An aspartate on a loop of the target, a VOC family protein from Cytophagales, stood out as the only charged residue in a site made largely of hydrophobic and small polar side chains. A nanobody directed at this site was varied by substitution, each design being built on and compared with the best so far, called the template. All structures and changes in binding described here were predicted, and none was measured.

Target sequence: MVRIISYLTFSGNCKEAMTFYQKCLGGELQIQLVGESPGASALPHSIHRYVLQAELRNGSVEMMATDLVGDDGLKPGNTVSMMIFCKTKKEFNTYFKKLSTGGTIIQPAKKNFWGVWFGTLQDRYGNYWLLQFS

Starting nanobody: EVQLVESGGGLVQPGGSLTLSCAASGFTISTNIMAWYRQAPGKKRELVAGILNKRIIFYADSVKGRFTISRDNAKNSVYLQMNSLRAEDTAVYYCAAFIVNPLRATLRLDYWGQGTLVTVSS

Predicted complex (target, then binder):
Amino acid sequence: MVRIISYLTFSGNCKEAMTFYQKCLGGELQIQLVGESPGASALPHSIHRYVLQAELRNGSVEMMATDLVGDDGLKPGNTVSMMIFCKTKKEFNTYFKKLSTGGTIIQPAKKNFWGVWFGTLQDRYGNYWLLQFS
Amino acid sequence: EVQLVESGGGLVQPGGSLTLSCAASGFTISTNIMAWYRQAPGKKRELVAGILNKRIIFYADSVKGRFTISRDNAKNSVYLQMNSLRAEDTAVYYCAAFIVNPLRATLRLDYWGQGTLVTVSS
């Protein structure tokens, strides 16, 4: 079965970011650190804190992330956004408020001409979100 | 099949320089942690240097400022530039790979080269 999920890359703050997303969206967060791996004792303690892989799951929500960034570093962009189709207005309001904390609201959370609640934001880690409820 | 092949070892005088190379095949080095270890006669194998990426590089205290690790992703190779060599740097030097398994979200030290001997002697 072919699936597409979001896979985010961070440069050392993956655990913080994914914990923040868990607080925003709920669900179960699993994090695998360099220091928890079988090979960790052969590596200096200073790199044990980096995240090999993190996964946040909440029903149909699935996000993965890592601190294993390539030699060129992070090159953030604006061509990809994560879109949430909220099930209730309360969920929409809560998610929008929490995700925008420390970030920038691009389009305020408002009911549009078609009767759909819609808003867009860039979160504190620079990732883009579209939220919708109808 | 994963293979790591070291080269560049040899005899060098104290204060000299030597460049070790490690050619990797069977995996891509750019997404894994690569490291150099050494083992002197009668001693335990010890970390010399490692690289996760250009911004996360680590060295043993005994070689800081004298040794430089780098990698060339196009050639799938890791290098150890050794300057200001001393008698205590005499050892067999091993290239090692810590492979990230994305299915298990684990990092394992599974692969070693056969080693290359560096002798620092007057």

Residues are numbered sequentially along each chain, without an antibody numbering scheme. In the starting model, the target's Asp71 formed a salt bridge with binder Arg71 and hydrogen bonds with binder Asn73 and the backbone of Lys54. The binder's Ile33, Phe58 and Phe98 gathered around target Leu43, while its Leu52 and Val100 lay against target Leu68.

The first design changed Leu52 to Tyr and Arg55 to Gly in the binder's CDR2, and predicted affinity fell. The leucine had rested on target Leu68, whereas the arginine had only grazed target Gly73. The new complex could not be modelled reliably. Tyrosine may have been too bulky, or glycine may have loosened the loop.

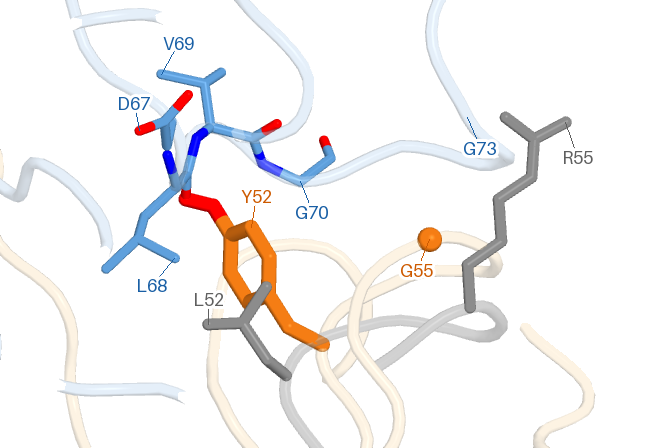
Leu52 to Tyr and Arg55 to Gly near target Leu68 and Gly73, with old side chains gray, new ones orange and target residues blue. Here and below, any dashes link polar atoms that lie close in one sampled model; the text counts only contacts that most of the models share.

Changing Asn53 to Leu, also in CDR2, lowered predicted affinity. The asparagine had hydrogen-bonded to the backbone of target Val69. Although the variant's placement was uncertain, a leucine side chain cannot make that bond, which suggested that this stretch of target backbone needed a polar partner.

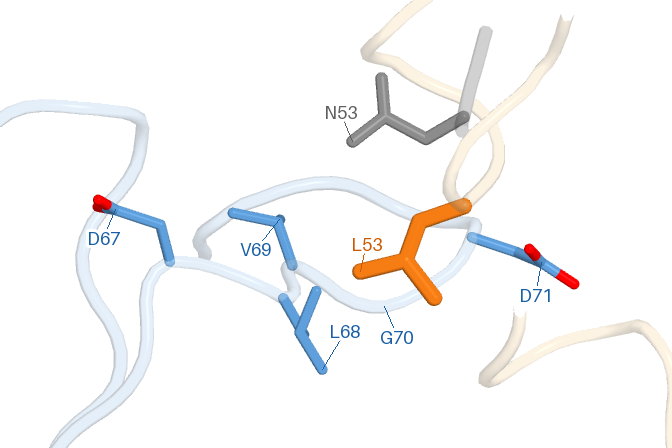
Asn53 to Leu beside target Val69, Gly70 and Asp71.

The next design combined Asn53 to Glu with two CDR3 substitutions, Phe98 to Ile and Leu107 to Ile. Predicted affinity fell steeply. In the template, Asn53 had bonded to target Val69, Phe98 had covered target Gly39, Ala42 and Leu43, and Leu107 had touched target Leu52 while its backbone bonded to target Ser37 and Gly39. With all these positions altered and no dependable structure, the loss could not be apportioned.

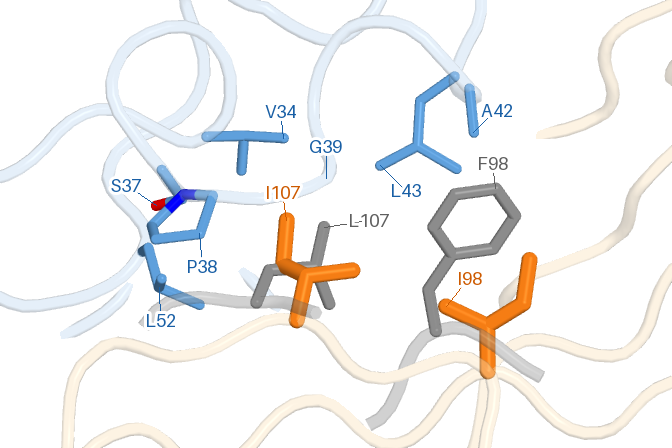
Leu107 to Ile and Phe98 to Ile among target Ser37, Gly39, Leu43 and Leu52.

With Pro102 to Thr, Ala105 to Gly and Asp110 to Ala, all in CDR3, predicted affinity rose. The proline had scarcely reached target Gln53, but threonine packed against target Leu68 and made a backbone hydrogen bond to target Tyr7. The backbone of binder Leu103 also gained a bond to target Gln53. Proline restricts the backbone and lacks an amide hydrogen, so its removal may have let the loop settle against these strands.

Glycine gave up most of the alanine's contact with target Gln32 and Gln53, and position 110 had no lasting contact in either form. Binder Leu107 exchanged its backbone bonds to target Ser37 and Gly39 for packing. No substitution could be credited alone, and all three passed into the template.

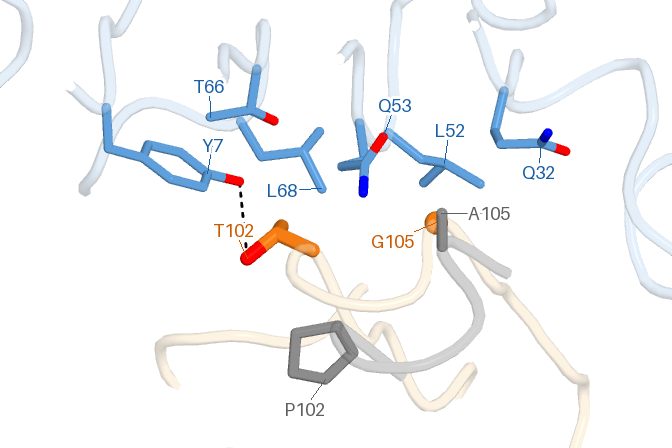
Ala105 to Gly and Pro102 to Thr near target Tyr7, Gln32, Gln53 and Leu68.

Arg55 to Asn in CDR2, paired with Val100 to Leu in CDR3, brought predicted affinity down. The asparagine merely brushed target Gly73, and leucine met target Leu68 as valine had. Binder Leu107 regained its backbone bonds, but Thr102 lost its hold on target Tyr7 and Leu68. The longer side chain at 100 may have displaced this neighbour.

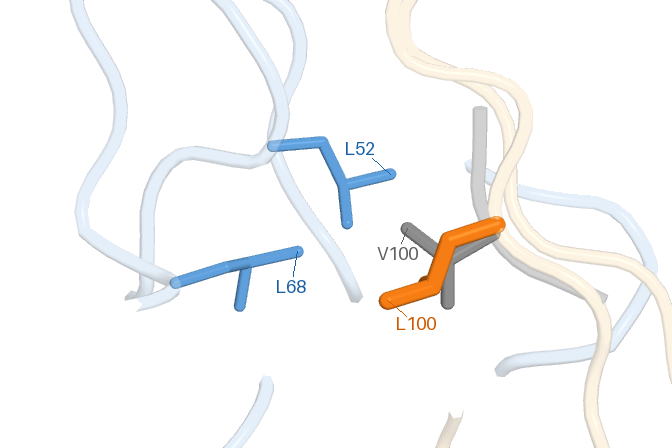
Val100 to Leu beside target Leu52 and Leu68.

When Leu103 was changed to Ile and Arg104 to Lys in CDR3, predicted affinity rose. Isoleucine kept the backbone bond to target Gln53 and added packing against target Tyr7, perhaps because branching nearer the backbone suited the aromatic surface. The arginine had skimmed target Gln32 and Gln53, and lysine made no persistent contact. The contacts pointed to isoleucine, though its effect was not isolated. Both substitutions were carried forward.

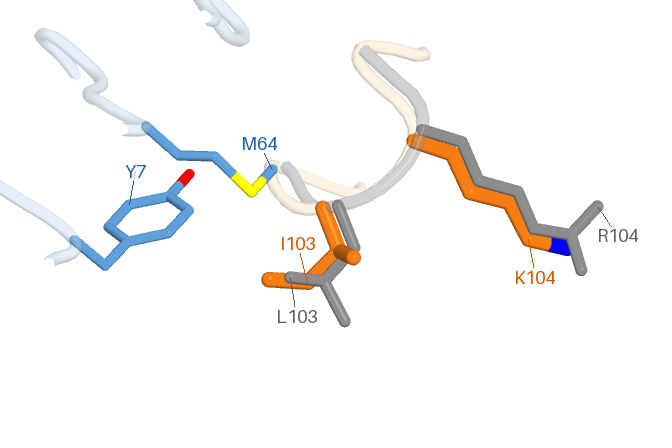
Leu103 to Ile and Arg104 to Lys with target Tyr7 and Met64.

Phe98 to Ile, made alone, caused predicted affinity to fall. The ring had spanned target Ala42 and Leu43 in this template, whereas isoleucine reached only Leu43. Binder Lys54 also lost contact with target Asp71, and a new backbone bond from Gly105 to target Gln32 evidently did not compensate. Position 98 seemed to need a broad side chain.

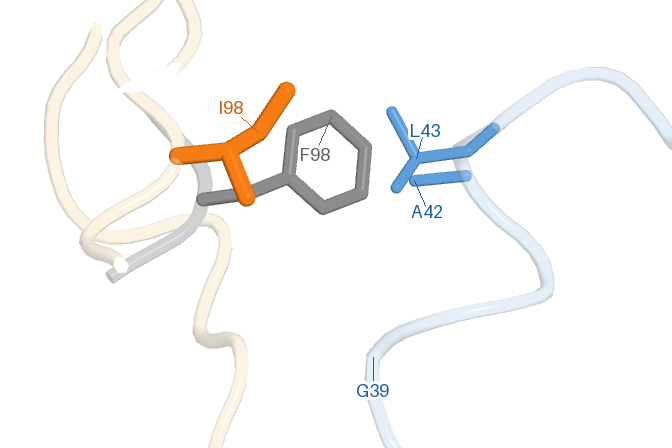
Phe98 to Ile against target Gly39, Ala42 and Leu43.

A design carrying Arg55 to Asn and Gly105 to Asn showed a large fall in predicted affinity. The arginine had made glancing contact with target Ser11, and the glycine with target Gln32, Ser37, Leu52 and Gln53. No trustworthy arrangement emerged for the variant. Asparagine may have crowded the space around 105, but the substitution at 55 had also appeared in an earlier unfavorable design.

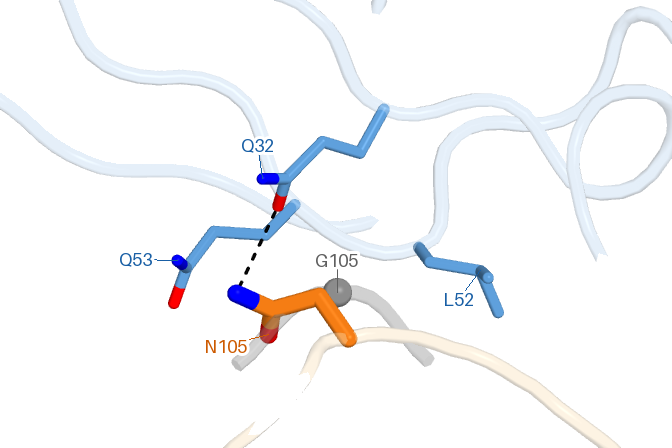
Gly105 to Asn near target Gln32, Leu52 and Gln53.

On changing Thr102 to Ala, predicted affinity fell. Alanine preserved the backbone bond to target Tyr7 but lost the side-chain hydrogen bond to that residue and the packing against target Thr66 and Leu68. Binder Ile103 also came away from target Tyr7. Threonine therefore appeared to offer more than relief from proline, its hydroxyl and methyl groups suiting a partly polar, partly hydrophobic surface.

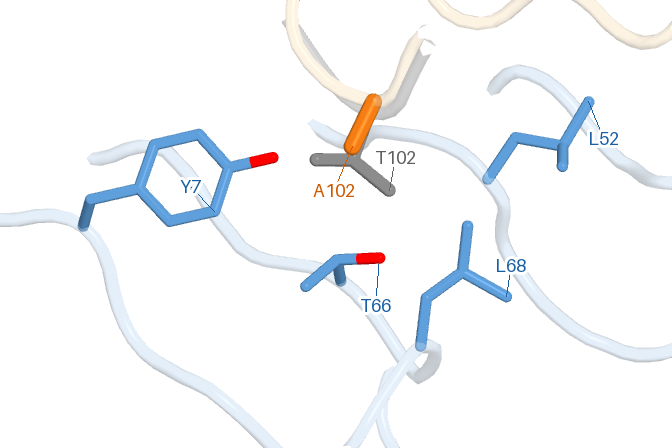
Thr102 to Ala among target Tyr7, Thr66 and Leu68.

Lys54 to Asn, Val100 to Trp and Leu107 to Met together sent predicted affinity sharply down. The lysine had engaged target Asp71, the valine target Leu68, and the leucine target Ser37, Gly39, Leu43 and Leu52. The variant could not be placed with confidence. Tryptophan in a space fitted by valine was a plausible cause, although either companion could have contributed.

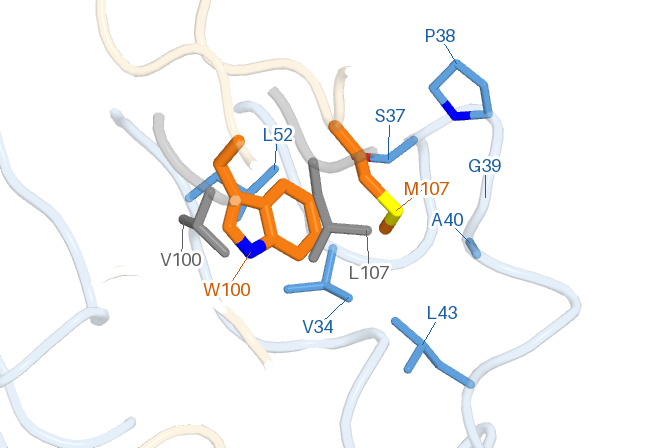
Leu107 to Met and Val100 to Trp near target Val34, Ser37, Leu43 and Leu52.

Another CDR3 design changed Ile103 to Leu, Gly105 to Ser and Thr106 to Val, and its predicted affinity fell. Leucine retained the contacts with target Tyr7 and Gln53, serine added hydrogen bonds to target Gln32 and Gln53, and position 106 stayed peripheral. Elsewhere, binder Thr102 and Leu107 gained backbone bonds, while Lys54 parted from target Asp71 and Leu107 from target Ser37. These mixed changes did not clearly explain the result.

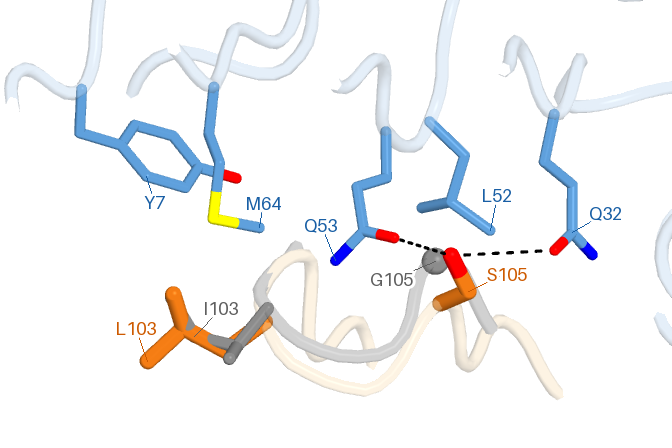
Gly105 to Ser and Ile103 to Leu beside target Tyr7, Gln32 and Gln53.

After Phe58 to Asn in CDR2, with Ile103 to Leu and Gly105 to Asp, predicted affinity dropped. The phenylalanine had lain across target Leu43, Pro44 and Ile47, but asparagine missed Ile47, and neither 103 nor 105 kept a steady contact. The nanobody shifted, breaking the bond from its Tyr37 to the backbone of target Ala42 and separating its Ile56 from target Tyr50. A small amide probably matched the hydrophobic patch poorly, though the new charge at 105 may also have mattered.

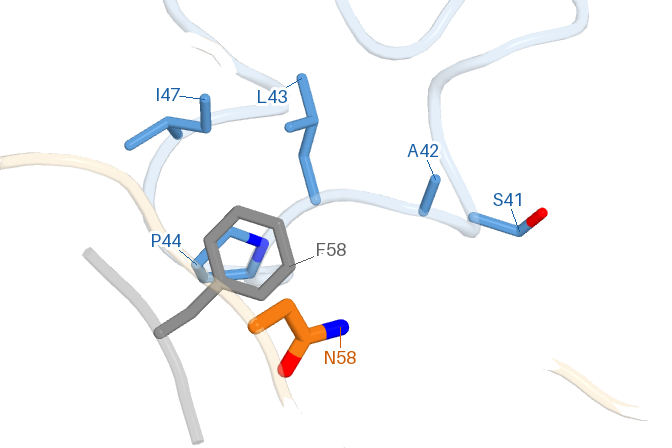
Phe58 to Asn against target Leu43, Pro44 and Ile47.

Combining Phe58 to Trp, Val100 to Tyr and Gly105 to Asn produced a steep fall in predicted affinity. Each enlarged a residue already close to the target, at the Leu43 patch, Leu68 and Gln53 respectively. Crowding was a reasonable inference, but there was no reliable model in which to locate it.

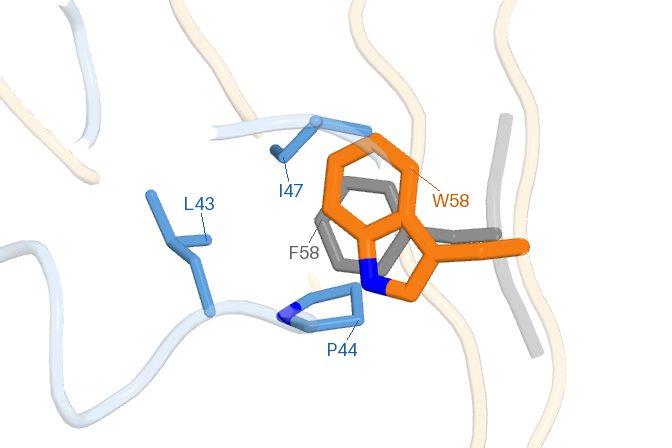
Phe58 to Trp beside target Leu43, Pro44 and Ile47.

Returning Gly105 to Ala left predicted affinity essentially unchanged. Alanine packed against target Gln53 and bonded through its backbone to target Gln32, and binder Thr102 gained a backbone bond to target Gln53. Losses between binder Lys54 and target Asp71, and between binder Leu107 and target Leu52, may have offset these gains. The template kept glycine, although it now seemed an unlikely source of the earlier rise.

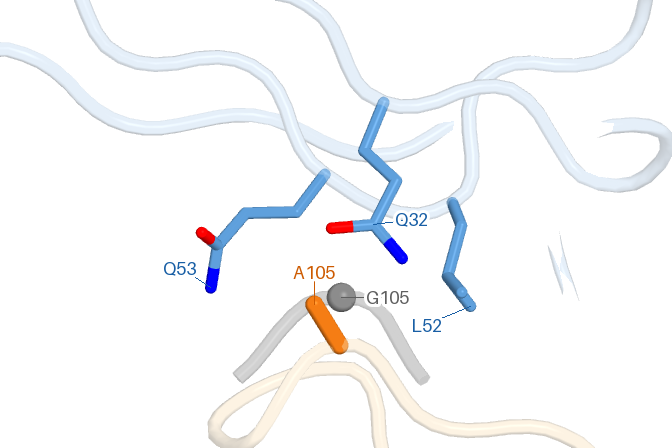
Gly105 to Ala near target Gln32, Leu52 and Gln53.

Changing Phe98 to Trp raised predicted affinity. The indole retained contact with target Ala42 and Leu43 and extended to Gly39, where the absence of a side chain can let a flat ring approach the backbone. Binder Tyr37 gained packing against target Ala42, while Ile33 and Leu107 lost theirs against target Leu43. The order of tryptophan, then phenylalanine, then isoleucine suggested that broader coverage helped here. Tryptophan entered the template.

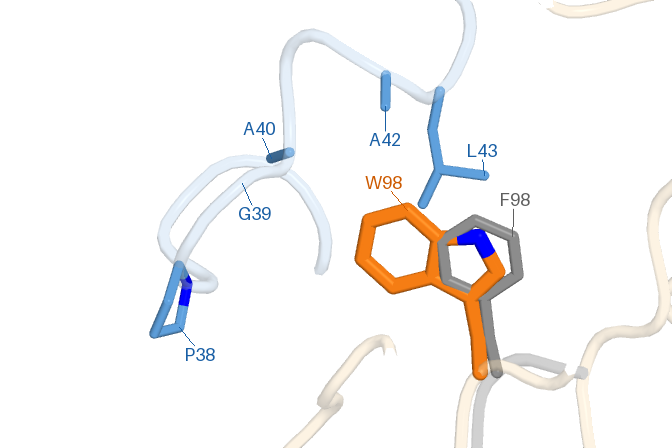
Phe98 to Trp against target Gly39, Ala42 and Leu43.

The best design overall thus carried Trp98, Thr102, Ile103, Lys104, Gly105 and Ala110, all in CDR3. Its predicted affinity was far above that of the starting nanobody, and its interface was modelled with moderate confidence.

Final nanobody: EVQLVESGGGLVQPGGSLTLSCAASGFTISTNIMAWYRQAPGKKRELVAGILNKRIIFYADSVKGRFTISRDNAKNSVYLQMNSLRAEDTAVYYCAAWIVNTIKGTLRLAYWGQGTLVTVSS

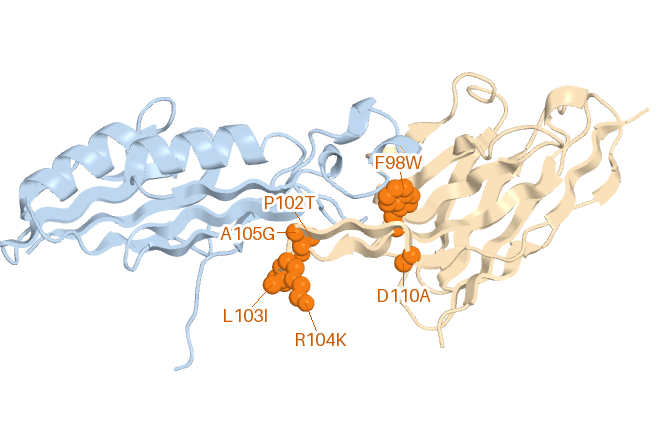
The final complex, with the target pale blue, the binder pale orange and side chains that differ from the start as orange spheres.

Against this target, the predictions favored a broad aromatic residue at binder position 98 over target Gly39, Ala42 and Leu43, threonine at 102 against target Tyr7, Thr66 and Leu68, and asparagine at 53 for the backbone of target Val69. Less directly, combined substitutions supported hydrophobic side chains of fitting size at the binder's Leu52, Phe58, Val100, Ile103 and Leu107. Its Arg71 and Asn73, never varied, supplied polar partners for target Asp71, along with the backbone of binder Lys54. Glycine and alanine served about equally at 105. The predictions disfavored a smaller aliphatic residue at 98 and the loss of side-chain hydrogen bonding at 53 or 102. They also went against every design with a residue larger than valine at 100 or alanine at 105, although those substitutions were always made alongside others.